The target was a DUF3783 domain-containing protein.

Target sequence: MKEILLYNFVENERYRQIRRYLNKSHIELHIVRAPEFSKPLGALFQLPGFPDQSVFLPGENFREEMIVMKDFSPQELDDFLAFFHKNSLAPVELKAVLTPVTIHWNSVQLYKELKKEQKAMNRKK

Starting minibinder sequence: MSAQEEAEELIRQIESSDDSGEKFNLAMRLHRVAYESPSEVSPELKERAKEVIREVGRERGVTIPFN

Folding the sequences together gives this model.
Amino acid sequence: MKEILLYNFVENERYRQIRRYLNKSHIELHIVRAPEFSKPLGALFQLPGFPDQSVFLPGENFREEMIVMKDFSPQELDDFLAFFHKNSLAPVELKAVLTPVTIHWNSVQLYKELKKEQKAMNRKK
Amino acid sequence: MSAQEEAEELIRQIESSDDSGEKFNLAMRLHRVAYESPSEVSPELKERAKEVIREVGRERGVTIPFN
């Protein structure tokens, strides 16, 4: 089943269009709020072996938009990214797919890894 | 086939493929192989796998994350 985590979106017309796309495409969404950033991604996706008890640790917050996609096929990824272009919507800069490693990470750990990748791409010639 | 040999074969398949969807699926399998049996894949091959996976993700506009 296709699922997506959404982080730090402003509730504007772009956001409403994104939600309509997700609903029409039968993609389940979870809006992740800052108190949940300490939960493993596996818990946010309700995977087996990840109980819904969380440890809330005071810690670093982040404010940038981020999405995490679970169980998208290559075509479904392409279709979702094309939706932004076709509708002249600003793309989401921080986009990841869920992997076996990242189910054990929390959202702050993932955010930091995506920022490293973004910086590495900006330095590439 | 060992994890080392499987990872090497997956890298070869990714590098020879013209199919972006196939490359993505192969990269996800490569990620699994490299990280499910961490002692069975040399550190050098892990670094090569990371770069191959990063490039596949960059081509599709998403990140396939690992540490």
């Amino acid at each position: 089943m296709k699922e997506i985590l959404l982080y730090n979106f402003v509730e504007n017309e772009r956001y409403r269009q994104i939600r309509r796309y997700l609903n029409k495409s039968h993609i389940e969404l979870h809006i992740v709020r800052a108190p949940e950033f300490s939960k493993p991604l596996g818990a946010l996706f309700q995977l087996p072996g990840f109980p819904d008890q969380s440890v809330f640790l005071p810690g670093e917050n982040f404010r940038e938009e981020m999405i995490v996609m679970k169980d998208f096929s290559p075509q479904e990824l392409d279709d979702f990214l094309a939706f932004f272009h076709k509708n002249s919507l600003a793309p989401v800069e921080l986009k990841a797919v869920l992997t076996p490693v990242t189910i054990h990470w929390n959202s702050v750990q993932l955010y930091k890894e995506l920022k490293k990748e973004q910086k590495a791409m900006n330095r590439k010639k | 086939m060992s994890a080392q040999e499987e990872a090497e074969e997956l890298i070869r398949q990714i590098e020879s493929s013209d199919d972006s969807g196939e490359k993505f699926n192969l990269a996800m399998r490569l990620h699994r192989v490299a990280y499910e049996s961490p002692s069975e894949v040399s550190p050098e091959l892990k670094e090569r796998a990371k770069e191959v996976i990063r490039e596949v993700g960059r081509e599709r506009g998403v990140t396939i994350p690992f540490n």

All structures, gains, losses and neutral effects described here were computed, not measured.

## Variant 1: p.Arg60Met

Arg60, in binder helix 3, lay against target Pro74, hydrogen-bonded to its backbone and formed a salt bridge with target Asp78. The p.Arg60Met variant was predicted to engage the target more strongly than the starting design, and became the incumbent, the base for further substitutions. Met60 touched target Pro74 and Leu77, suggesting that nonpolar contact was worth more here than the lost polar bonds.

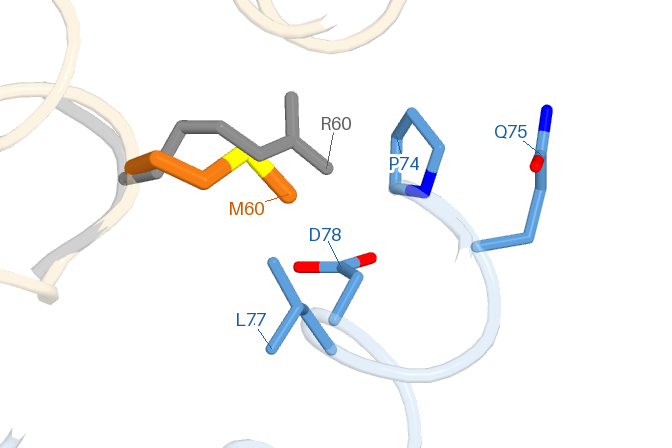
Binder p.Arg60Met near target Pro74, Leu77 and Asp78, with the old side chain gray, the new one orange and target residues blue. Each close-up shows one of several predicted models, with close polar atoms joined by dashes; only those that persist from model to model count as bonds in the text.

## Variant 2: p.Met28Gln

Met28, in binder helix 2, only grazed target Val97 and Leu98. The computed call on p.Met28Gln: worse than the incumbent, so methionine stayed. Gln28 brushed the same residues and target Thr99. A polar amide may have suited this largely hydrophobic patch less well.

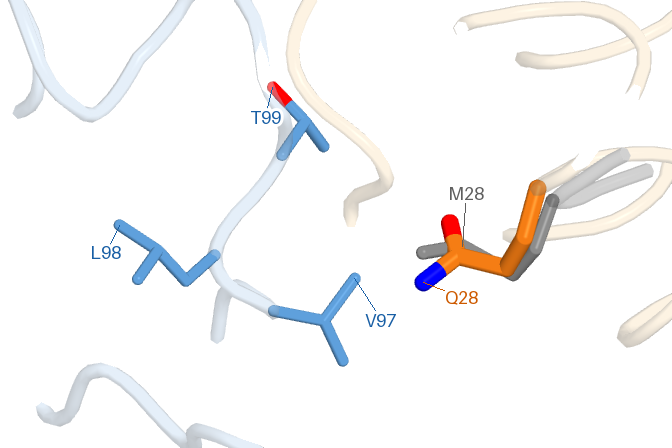
Binder p.Met28Gln near target Val97, Leu98 and Thr99.

## Variant 3: p.His31Asn

His31, in binder helix 2, contacted target Thr99, Pro100 and Val101, hydrogen-bonding to the threonine. The p.His31Asn variant was a stronger predicted binder than the incumbent and replaced it. Asn31 kept only the packing against Thr99, but binder Arg32 now reached target Pro100. The smaller side chain perhaps let its neighbors settle closer.

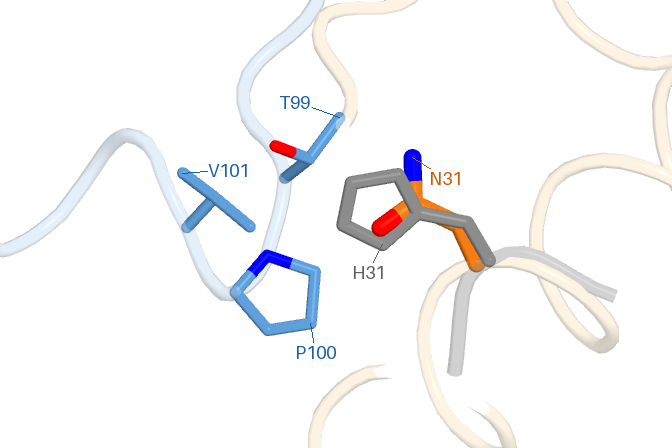
Binder p.His31Asn beside target Thr99, Pro100 and Val101.

## Variant 4: p.Gln13Arg and p.Asn67Gln

Gln13, in binder helix 1, had no lasting target contact, while the binder's terminal Asn67 rested on target Val101. Relative to the incumbent, the pair seemed to favor complex formation in the predictions, and both were carried forward. Arg13 likewise found no steady partner, and Gln67 skimmed target Val101 and Trp105. Binder Tyr35 gained contact with target His104, which may have helped, but neither substitution could be credited alone.

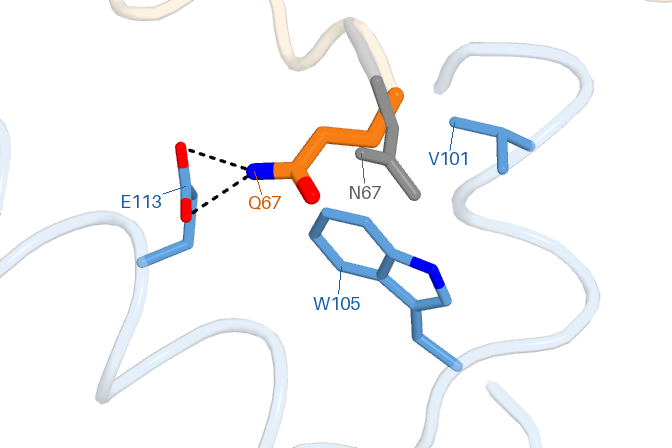
Binder p.Asn67Gln near target Val101, Trp105 and Glu113.

## Variant 5: p.Ile64Phe

Ile64, in the binder's C-terminal loop, sat against target Val97. By computation, p.Ile64Phe probably impaired binding severely, and it was dropped. Phe64 still met Val97, but binder Met28 lost that contact and binder Thr63 lost target Ala96. The bulkier ring may have disturbed the surrounding fit.

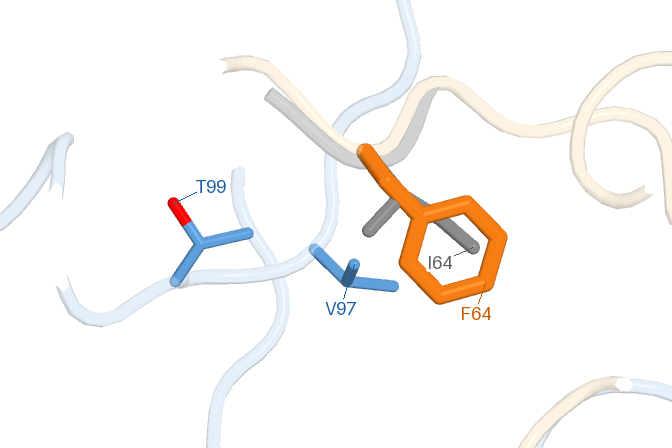
Binder p.Ile64Phe beside target Val97 and Thr99.

## Variant 6: p.Ile64Ser

Serine next replaced binder Ile64, which packed against target Val97. Carrying p.Ile64Ser, the binder formed a far weaker modelled interaction than the incumbent, which stood. No reliable bound arrangement emerged. Plausibly, a small polar side chain could not anchor the loop on a hydrophobic surface.

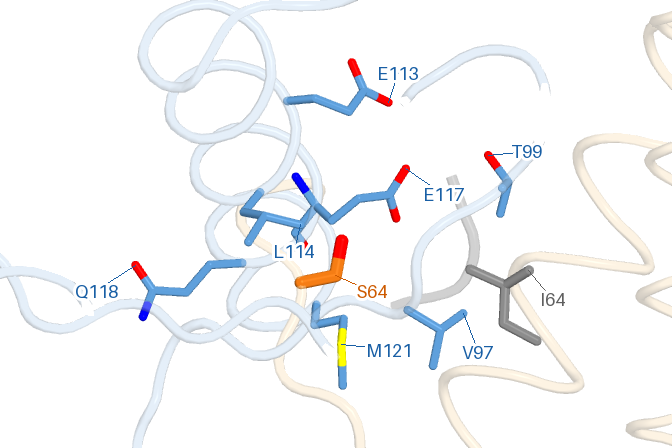
Binder p.Ile64Ser, laid onto the earlier design's pose, with target Val97, Thr99, Leu114 and Glu117.

## Variant 7: p.Met28Glu and p.Arg54Val

Binder Met28 now leaned on target Val97, and Arg54, in binder helix 3, formed a salt bridge with target Glu117. The double variant was predicted to engage the target much less strongly than the incumbent and was discarded. Glu28 held no steady contact, and Val54 scarcely reached Glu117. Placing a charge beside a nonpolar patch, removing the Arg54 bridge, or both could have been responsible.

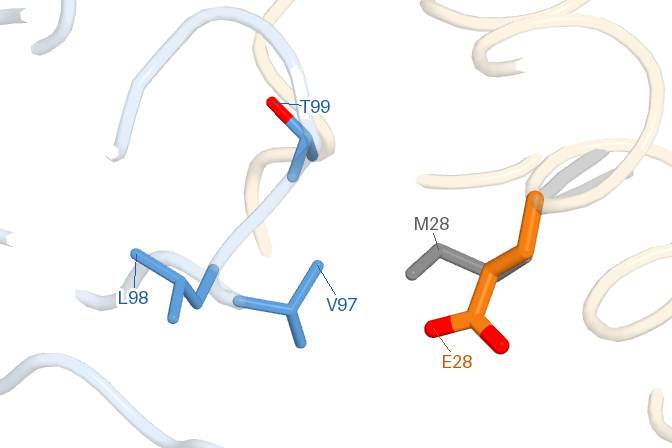
Binder p.Met28Glu near target Val97, Leu98 and Thr99.

## Variant 8: p.Thr63Ser

Thr63, in the binder loop, made backbone hydrogen bonds with target strand residues Lys95 and Val97, and touched target Ala96 and Leu114. The predicted call on p.Thr63Ser: worse, leaving the incumbent in place. Ser63 kept the backbone bonds and added a hydrogen bond to target Glu117, but lost Leu114, while binder Arg54 lost its salt bridge. Threonine's methyl group apparently supplied packing that the new bond did not replace.

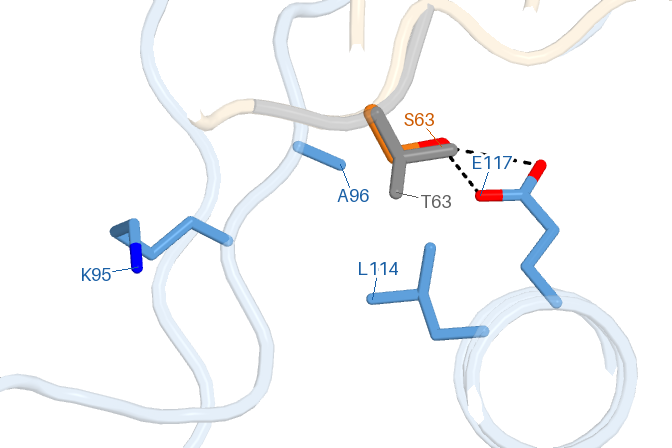
Binder p.Thr63Ser among target Lys95, Ala96, Leu114 and Glu117.

## Variant 9: p.Ile64Tyr

Binder Ile64, lying on target Val97, was changed to tyrosine. This variant was a much weaker predicted binder than the incumbent and was set aside. Its placement on the target was too uncertain for contacts to be read. As with phenylalanine, an aromatic ring may have fitted poorly.

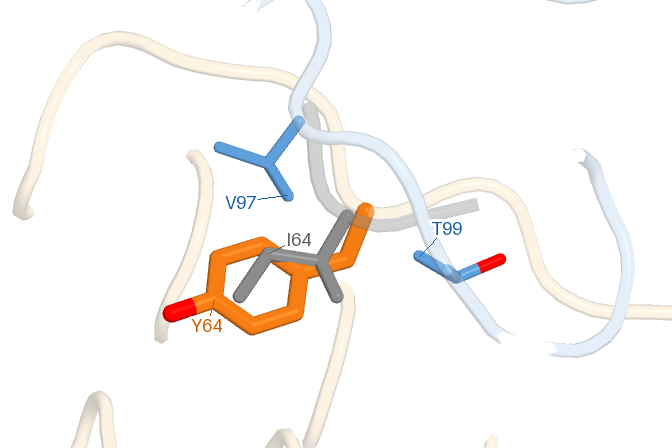
Binder p.Ile64Tyr with target Val97 and Thr99.

## Variant 10: p.Val62Met

Val62, in the binder loop, contacted target Met69 and Val97. Relative to the incumbent, p.Val62Met seemed to leave modelled complex formation essentially unaffected, and was not adopted. Met62 additionally reached target Leu77, Leu81 and Lys95, while binder Met28 lost Val97. The gains and the loss may have cancelled.

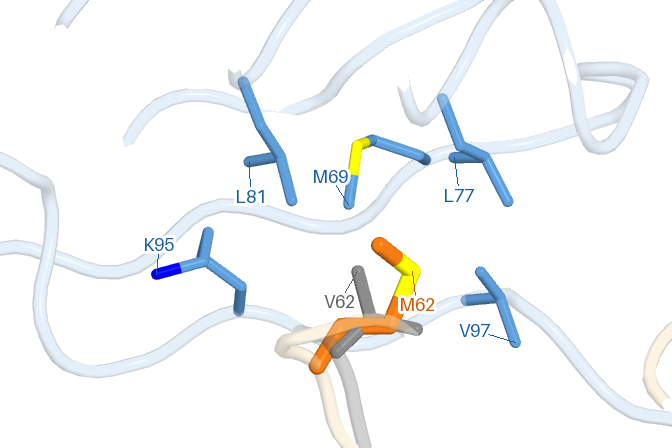
Binder p.Val62Met among target Met69, Leu77, Leu81, Lys95 and Val97.

## Variant 11: p.Pro65Ile

Pro65, in the binder loop, nestled among target Ala96, Val97, Thr102 and Trp105, its backbone hydrogen-bonded to target Thr99. As modelled, p.Pro65Ile probably made no real difference to binding, so proline stayed. Ile65 kept the hydrogen bond, Thr102 and Trp105, trading the other two contacts for target Glu113. Either nonpolar side chain appeared adequate with the backbone bond intact.

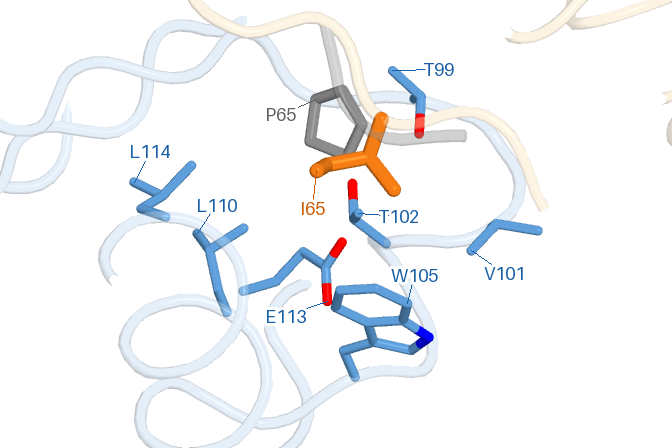
Binder p.Pro65Ile near target Thr99, Thr102, Trp105 and Glu113.

## Variant 12: p.Tyr35Arg and p.Ile64His

Tyr35, in binder helix 2, covered target Pro100, Val101 and His104, hydrogen-bonding to the last; binder Ile64 touched target Val97. Carrying both substitutions, the binder formed a far weaker predicted interaction than the incumbent, and neither was kept. No dependable pose was found. Earlier variants cast suspicion on position 64, although losing the tyrosine ring could also have mattered.

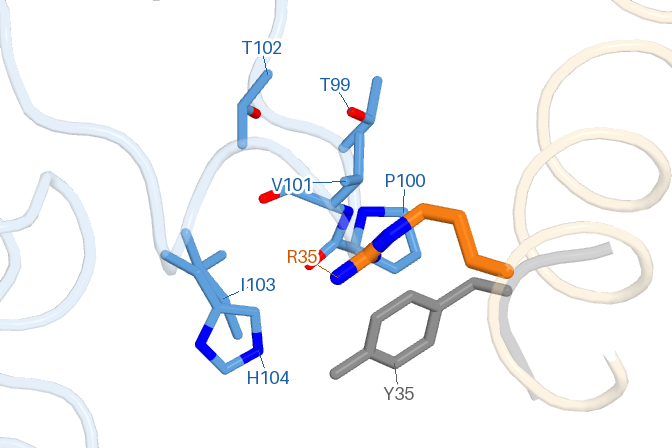
Binder p.Tyr35Arg, laid onto the earlier design's pose, with target Pro100, Val101 and His104.

## Variant 13: p.Phe24His and p.Arg54Glu

Phe24, in binder helix 2, pressed against target Pro74, Leu77 and Val97, while binder Arg54 paired with target Glu117. This variant was computed to engage the target far less strongly than the incumbent and was rejected. His24 lost Val97, and Glu54 hardly touched Glu117. Reduced hydrophobic contact and repulsion between the glutamates were both plausible causes, but could not be separated.

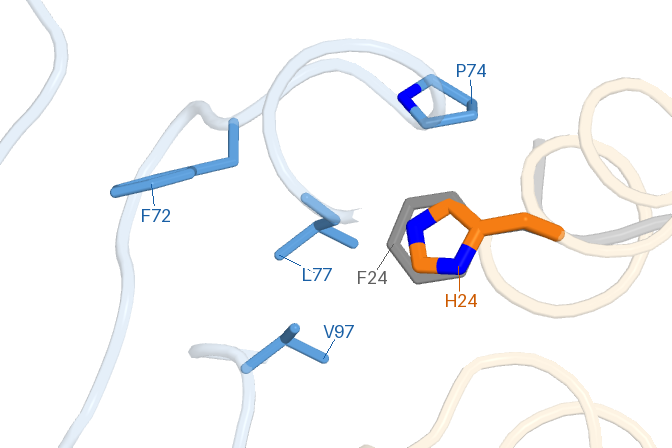
Binder p.Phe24His near target Phe72, Pro74, Leu77 and Val97.

## Variant 14: p.Phe24Trp and p.Gln67Val

Binder Phe24 occupied the target patch of Pro74, Leu77 and Val97, and binder Gln67 lightly touched target Val101 and Trp105. The computed call on the pair: far worse, so the incumbent remained. Trp24 kept all three partners and Val67 settled on Val101, but binder Asn25, Arg32 and Val62 each lost a contact. This variant alone could not apportion the effect.

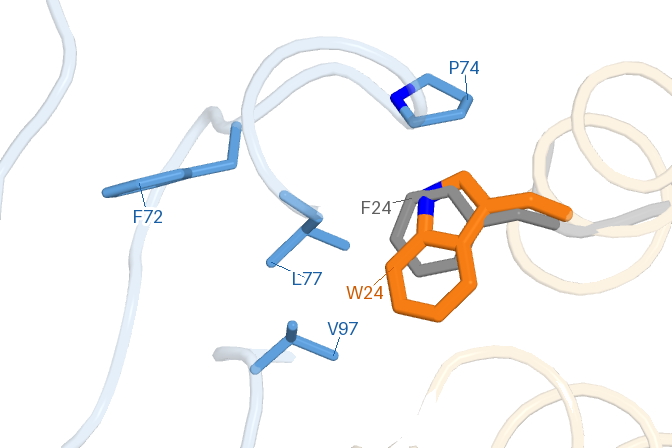
Binder p.Phe24Trp near target Phe72, Pro74, Leu77 and Val97.

## Variant 15: p.Phe24Trp

Binder Phe24, against target Pro74, Leu77 and Val97, was then substituted alone. The p.Phe24Trp variant was a far weaker modelled binder than the incumbent and was not retained. Tryptophan thus sufficed for a large loss without p.Gln67Val. Its unchanged partners did not explain this, although shifted contacts elsewhere hinted that the larger ring nudged the binder out of position.

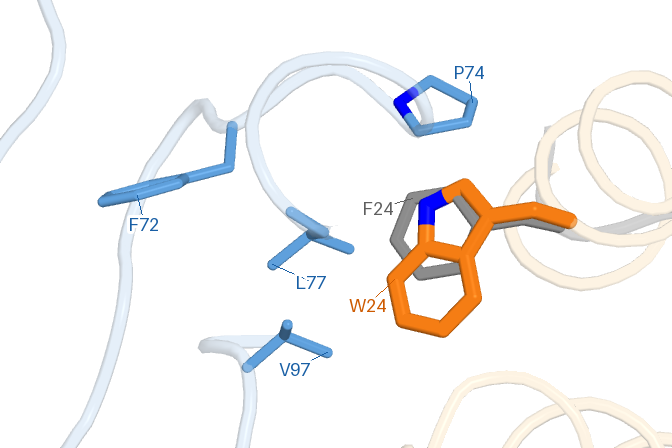
Binder p.Phe24Trp alone, with target Phe72, Pro74, Leu77 and Val97.

## Variant 16: p.Gln67Arg

Binder Gln67 made only glancing contact with target Val101 and Trp105. According to the prediction, p.Gln67Arg probably impaired binding, and glutamine stayed. Arg67 lay against Val101, while binder Tyr35 lost its packing with target His104, possibly the more useful contact.

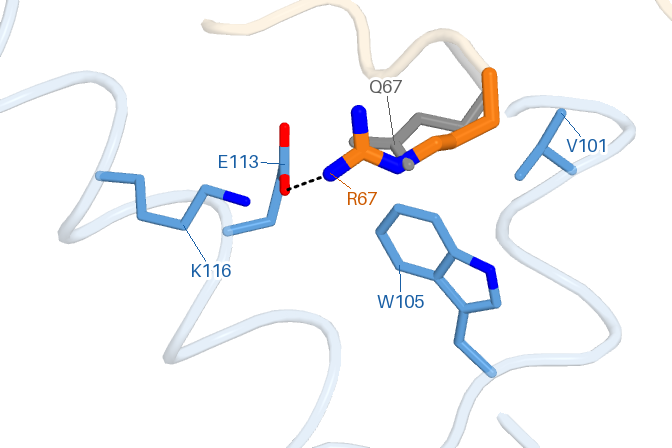
Binder p.Gln67Arg near target Val101, Trp105, Glu113 and Lys116.

## Variant 17: p.Asn25Asp and p.Met60Arg

Asn25, in binder helix 2, touched target Pro74, and binder Met60 touched target Pro74 and Leu77. Carrying both substitutions, the binder formed a much weaker computed interaction than the incumbent, which was retained. Asp25 kept Pro74; Arg60 regained its original polar bonds but lost Leu77. The reversion likely contributed, given variant 1, but the effect of aspartate was not isolated.

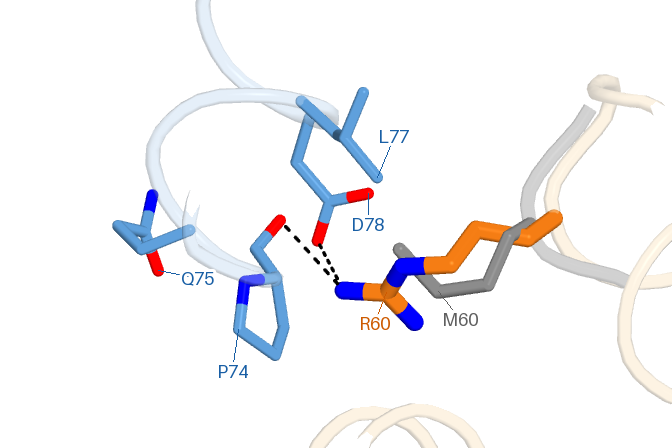
Binder p.Met60Arg near target Pro74, Leu77 and Asp78.

## Resulting design

The best design was variant 4, carrying p.Gln13Arg, p.His31Asn, p.Arg60Met and p.Asn67Gln. It was predicted to bind far better than the starting design, with a confidently modelled interface.

Final sequence: MSAQEEAEELIRRIESSDDSGEKFNLAMRLNRVAYESPSEVSPELKERAKEVIREVGREMGVTIPFQ

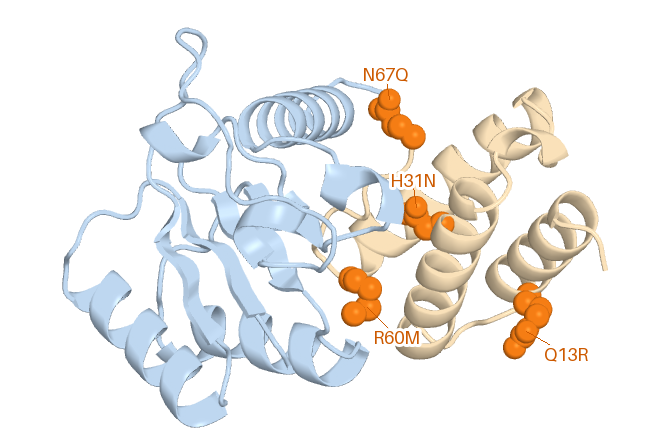
The whole final complex, with the target pale blue, the binder pale orange and side chains differing from the start as orange spheres.

## What the predictions favored

The predictions favored closely sized nonpolar side chains over target Pro74, Leu77 and Val97: phenylalanine at binder position 24, isoleucine at 64, and methionine at 28 and 60. They also favored a loop whose backbone paired with the target strand, with binder Thr63 reaching target Leu114. Asparagine was preferred to histidine at binder position 31. Binder Tyr35 against target His104 and binder Arg54 opposite target Glu117 looked worth keeping, although neither was substituted alone. Binder positions 62 and 65 each tolerated another nonpolar residue.

The changes to avoid in the binder were tryptophan at 24, aromatic or small polar residues at 64, polar residues at 28, serine at 63, and arginine at 60 or 67. Extra contacts or hydrogen bonds did not reliably improve predicted binding; hydrophobic fit appeared to matter more.